Nanobody substitutions at a surface of ModE

The target was the molybdenum transport protein ModE from Enterobacterales, possibly a single domain of it: MQQHVDVLLADGKTRLKVALTAQSGERLGLEEGKEVLILLKAPWVGITQDATIARAADNQLSGTISHIERSAEQCEVLMALPDGQTLCATIPAADAATLKEGDDVIAWFNADSVIIATLC

The starting binder was this nanobody: DVQLVESGGGLVQAGGSLRLSCAASGFTSNSSPSYWGRQAPGKGREWVSDIGSYDDSTYYASSVKGRFTISRDNAKNTLYLQMNNLKPEDTALYYCVKLGYSPDGRAKIVWGQGTQVTVSS

Computed backbone of the complex, before any changes:
Amino acid sequence: MQQHVDVLLADGKTRLKVALTAQSGERLGLEEGKEVLILLKAPWVGITQDATIARAADNQLSGTISHIERSAEQCEVLMALPDGQTLCATIPAADAATLKEGDDVIAWFNADSVIIATLC
Amino acid sequence: DVQLVESGGGLVQAGGSLRLSCAASGFTSNSSPSYWGRQAPGKGREWVSDIGSYDDSTYYASSVKGRFTISRDNAKNTLYLQMNNLKPEDTALYYCVKLGYSPDGRAKIVWGQGTQVTVSS
């Protein structure tokens, strides 16, 4: 049985929805106010420029493409977030064909794609 | 193969009703699509309605609010759009969208081919 928790990012205003089992929350010692690390695997992050479609995902983060590393089959897209952090997405080369550095984009990902880790 | 298939479109007189369906297949999770859009001839794509993934919150474009109702059946991986009191300006290709993950774990936005709705005056 999945449950959802809200994780407040360091900017104090961005909330991410995270799906996990109650057992996983207990094993990590999760409680209100506990500091956690959020990890996202690059293939699990989607990129779109359409804010209306992005609303259909559990999570959205807006930012600007800072770098695109292109290869024959896929592209690694680095996205600068307003708080200075960088988010990485790995998308098929065909899907990145119209993207360029400086574009405003929205990263999207589902609540069950978010990995929570603790530092202690 | 991940796939979305719309059905239920057709020709209808103004004031009539249609019910659209969008069935999802090939995804790694048993969740329905959550988004309906449309594209009228010679115009760009327009958001019509969406429904929340977990809380069933519904949202509508102002042009359709009160006339259209979105719903879903997660057991069937199907999204519905009930369209009542149809008007000629509702004429468009209606499509659904799913933001999900393919079997290889990669994030994917999948678009249906669309189903044509034509409303005659």

The site included a largely nonpolar patch of target P43, W44, V45 and W108, and a mostly helical stretch from T52 to A57. Binder Y35 in CDR1 and the framework residues W47 and W111 lay against that stretch, while CDR3 covered the patch and reached target P92. Numbering is sequential along each chain, with no antibody scheme. All structures and outcomes were computed, and none was confirmed by experiment.

1. The first variant changed Y to Q at position 35, D to S at position 50 and G to L at position 100, and it was predicted to bind far worse. Binder Y35 had rested on target T52 and I53, and binder D50 in CDR2 had formed a salt bridge with target R55. No reliable pose emerged, so the loss could not be traced to one substitution.

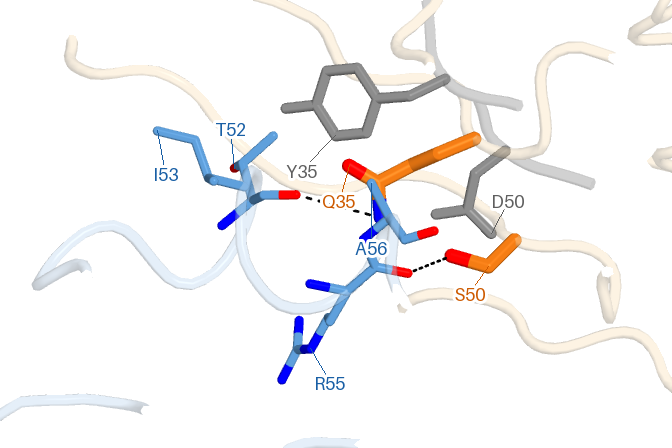
Y to Q at position 35 and D to S at position 50 near target T52, I53 and R55, with old side chains gray, new ones orange and target residues blue. The close-ups each come from a single predicted structure, whose polar contacts are dashed; a bond that most other predictions lack is treated as absent in the text.

2. In CDR3, G to Y at position 100, A to I at position 107 and K to W at position 108 came out far behind in the prediction. Binder A107 had nestled against target W44, V45 and W108, with a backbone hydrogen bond to P43. Larger side chains may have crowded this patch, but the complex was too uncertain to tell.

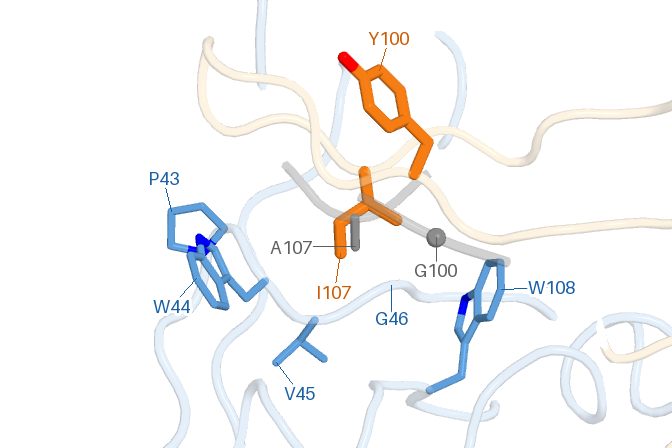
A to I at position 107 and G to Y at position 100, with target P43, W44, V45 and W108.

3. With Y to F at position 54 and V to D at position 97, predicted affinity decreased sharply. Binder Y54 in CDR2 had leaned on target H4, and binder V97 in CDR3 had grazed target I53. Burying a charge at 97 was a plausible cause, though the variant could not be placed with confidence.

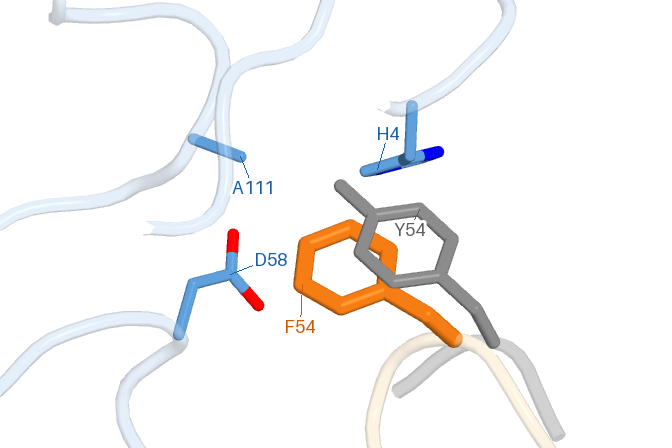
Y to F at position 54, laid onto the earlier design's pose beside target H4, D58 and A111.

4. S to N at position 31 and K to Q at position 108 left predicted affinity about the same. Binder position 31 in CDR1 made no lasting contact, and either side chain at 108 only brushed target W108, so there seemed to be little to lose.

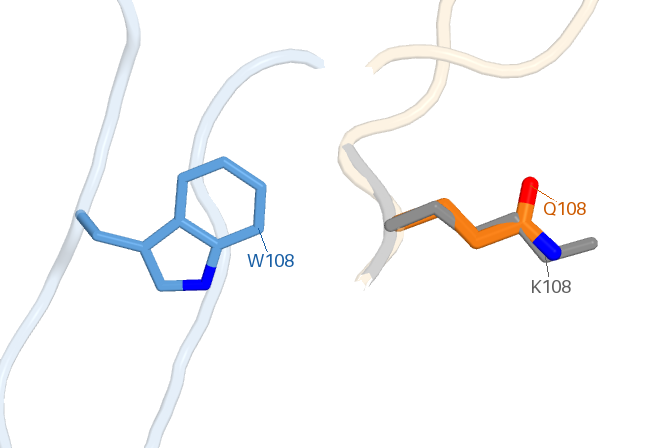
K to Q at binder position 108, next to target W108.

5. A variant with Y to L at position 54 and R to F at position 106 was predicted to bind about as well as the start, which remained the working design. In CDR3, binder R106 had hydrogen-bonded to target Q74 and the T90 backbone, whereas phenylalanine lay against target P43, T90, I91 and P92. Binder L54 kept target H4 and added K17 and A111. Extra packing may have offset the lost hydrogen bonds.

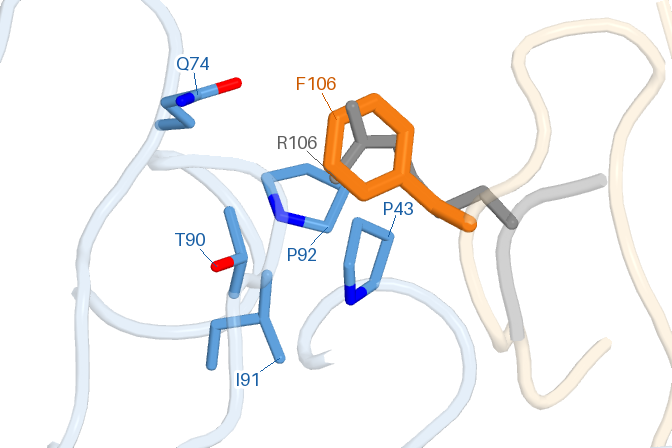
R to F at position 106 among target P43, Q74, T90, I91 and P92.

6. Y to L at position 101 and K to S at position 108 came out ahead in the prediction, and both entered the working design. Binder Y101 in CDR3 had made hydrogen bonds to target W44, N110 and S113. Leucine kept only packing against target W44, to which binder G105 gained a backbone hydrogen bond. Smaller side chains perhaps let the loop settle differently, but the contacts did not clearly explain the gain or identify the substitution responsible.

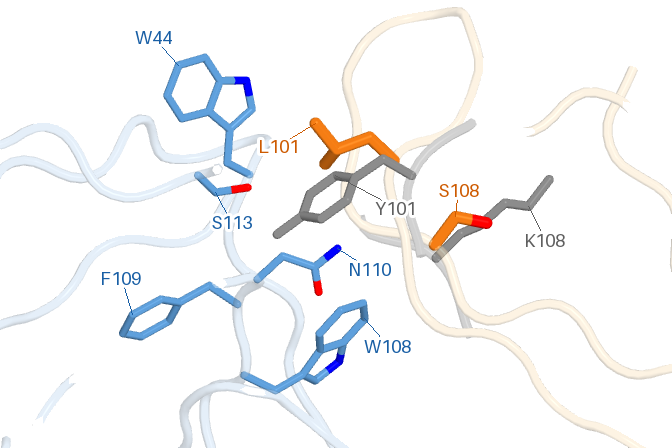
Y to L at position 101 and K to S at position 108, with target W44, W108, N110 and S113.

7. On that background, S to N at position 31 and S to Q at position 108 came out level in the prediction. Binder N31 just reached target Q2, and Q108, like the serine, skimmed target W108. A new hydrogen bond from binder S29 to target D112 brought no evident benefit, and neither substitution was kept.

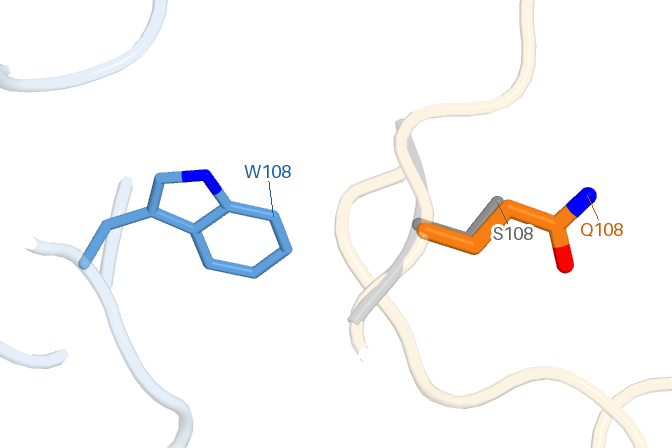
S to Q at binder position 108, beside target W108.

8. G to K at position 52 was expected to enhance affinity, and it was carried forward. This CDR2 glycine had made no consistent contact, whereas lysine hydrogen-bonded to the backbone of target R55. Backbone carbonyls near the end of a helix are often free to accept a hydrogen bond, which probably suited a long, positively charged donor.

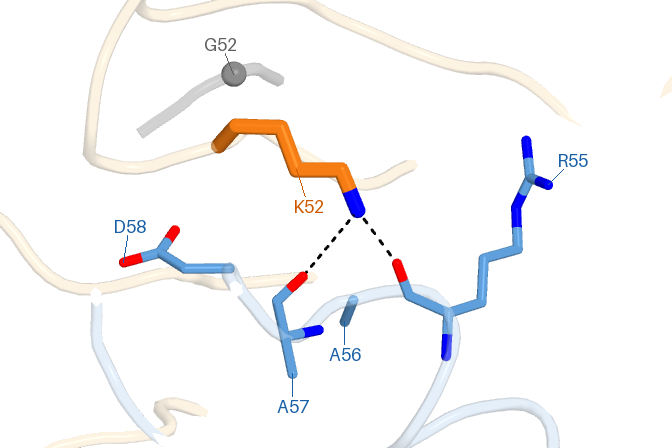
G to K at position 52, with target R55, A56, A57 and D58.

9. With S to A at position 32, S to D at position 102 and I to P at position 109, predicted affinity increased, and all three joined the working design. Binder A32 and D102 had only glancing contacts, and P109 in CDR3 kept target I53 while giving up W108. Elsewhere, binder Y35 and K52 gained hydrogen bonds to the backbones of target I53 and A56, respectively, and binder Y54 reached target A111. This suggested closer seating along the helix, though no substitution could be credited alone.

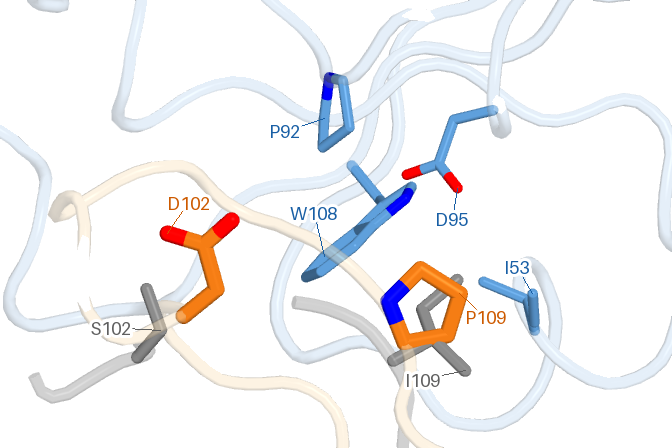
I to P at position 109 and S to D at position 102, with target I53, P92, D95 and W108.

10. The next variant combined S to N at position 31, L to W at position 99 and L to V at position 101, and was predicted to bind much worse. Binder L99 in CDR3 had fitted among target I53, A56, A57 and W108. Tryptophan left the first two and extended toward target G46 and F109, while the shorter V101 lost target W44. The pose shifted and binder Y35 lost its hydrogen bonds, possibly because the large ring displaced the nanobody.

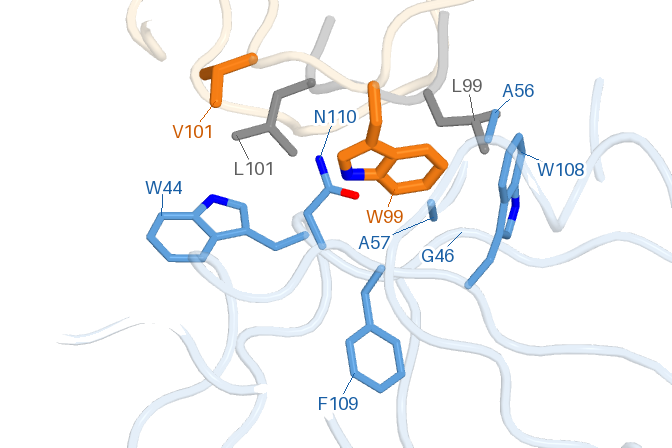
L to W at position 99 and L to V at position 101, with target W44, G46, A57, W108 and F109.

11. Y to L at position 35 made little difference to predicted affinity, and tyrosine stayed. Leucine still lay against target T52 and A56, but lost the packing on I53 and the hydrogen bonds to T52 and the I53 backbone. Nonpolar contact with the helix therefore seemed to matter more than the hydroxyl group.

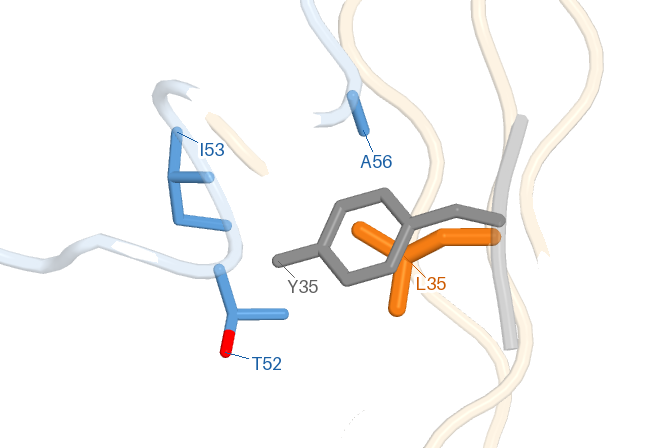
Y to L at position 35 beside target T52, I53 and A56.

12. Y to Q at position 35 was expected to reduce affinity. Glutamine hydrogen-bonded to the backbone of target T52 and touched A56, but no longer packed against T52 or I53. Binder K52 also lost its bond to target A56. Since leucine had been tolerated, the likely drawback was a polar amide where the helix favored a hydrophobic partner.

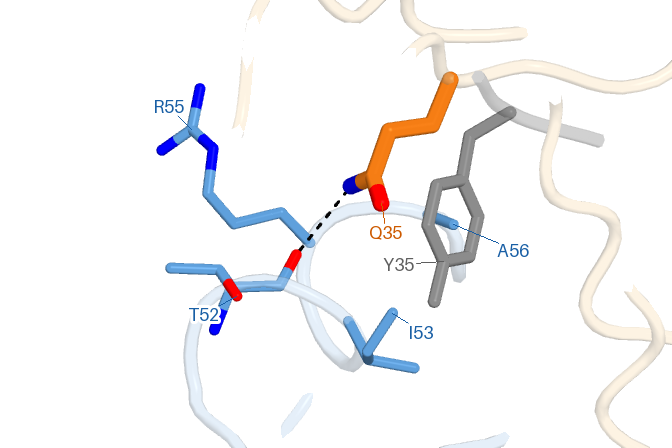
Y to Q at position 35 beside target T52, I53, R55 and A56.

13. G to R at position 105, S to G at position 108 and P to T at position 109 came out behind in the prediction. In the working design, binder S108 had come to rest on target P92 and hydrogen-bond to D95, and glycine did neither. Binder R105 gained packing against target W44 and T109 retained target I53, but binder Y35 lost its hydrogen bonds and binder R45 its salt bridge to target D50. A looser CDR3 may have contributed.

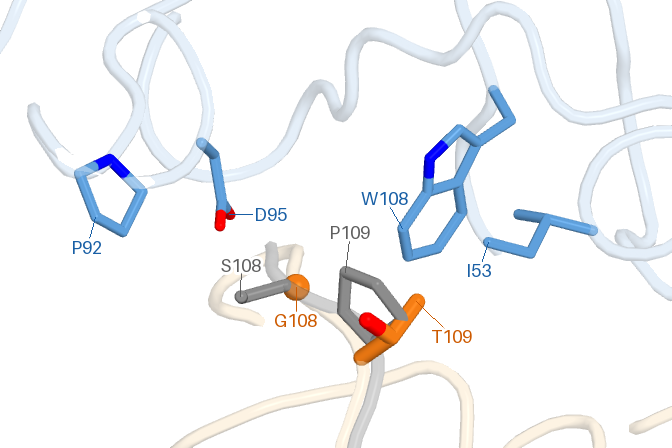
P to T at position 109 and S to G at position 108, with target I53, P92, D95 and W108.

14. After P to G at position 33, L to V at position 99 and S to Q at position 108, predicted affinity decreased greatly. In CDR1, binder G33 traded packing on target N110 for a backbone hydrogen bond with A56. Binder V99 and Y35 both lost target I53, and Q108 lacked serine's bond to target D95. Poorer coverage of the hydrophobic surface was one reasonable explanation, though the effects could not be separated.

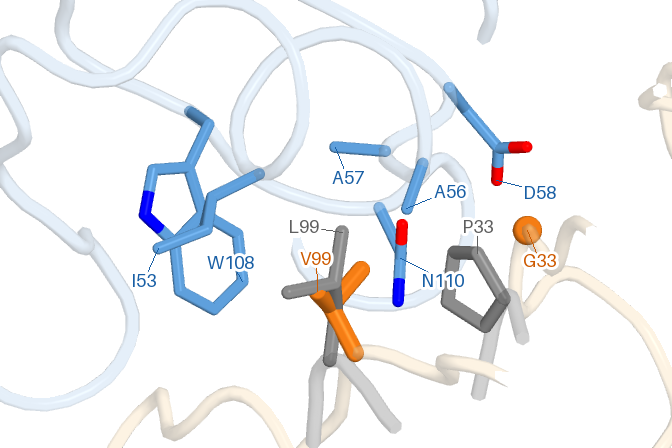
L to V at position 99 and P to G at position 33, with target I53, A56, A57, W108 and N110.

15. Alone, S to N at position 31 was predicted to bind about as well as the working design, and was not adopted. Serine had lightly touched target D112, and asparagine also grazed Q2, as befitted a position at the rim. Binder Y35 lost its hydrogen bonds and R45 its salt bridge, suggesting that these were dispensable.

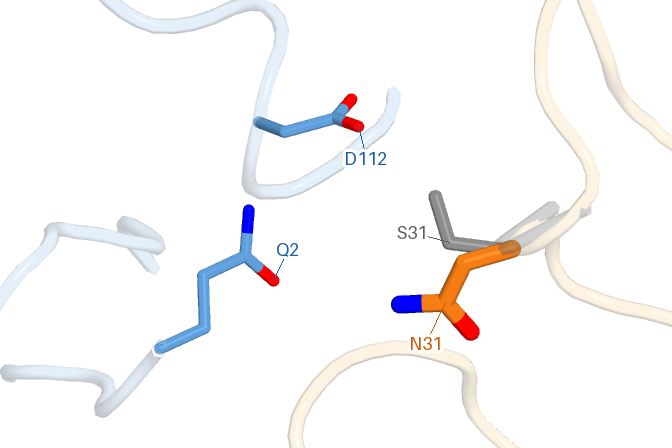
S to N at position 31 near target Q2 and D112.

The best design overall was variant 9, which carried A32, K52, L101, D102, S108 and P109. It had a confidently modelled interface and was predicted to bind far better than the start.

Its sequence was: DVQLVESGGGLVQAGGSLRLSCAASGFTSNSAPSYWGRQAPGKGREWVSDIKSYDDSTYYASSVKGRFTISRDNAKNTLYLQMNNLKPEDTALYYCVKLGLDPDGRASPVWGQGTQVTVSS

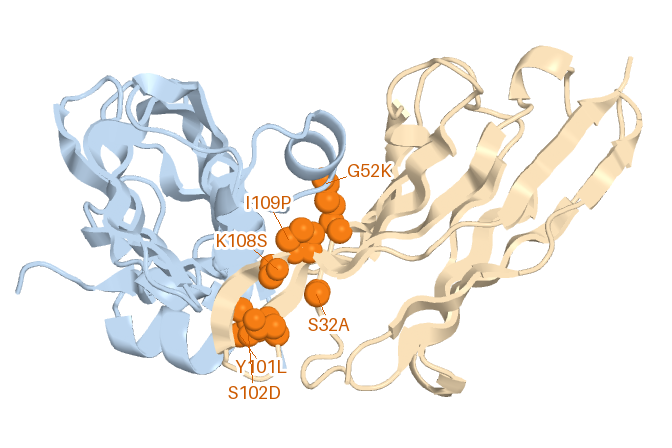
The final complex, with the target pale blue, the binder pale orange and side chains that differ from the start as orange spheres.

The predictions favored a hydrophobic center of moderately sized side chains. Binder L99 spanned target I53, A56, A57 and W108, binder L101 and A107 covered target W44, and binder P109 and W111 met target I53. Position 35 needed a hydrophobic body, either tyrosine or leucine. Around this center, lysine at 52, donating hydrogen bonds to the target backbone from R55 to A57, was the only gain isolated by a single substitution. Binder S108 reached target D95, while position 31 and the pair 54 and 106 tolerated the changes in variants 15 and 5.

The predictions argued against glutamine at 35. Less certainly, because the substitutions came in groups, they also disfavored a larger or smaller residue at 99, added bulk at 100 and 107, and a negative charge at 97.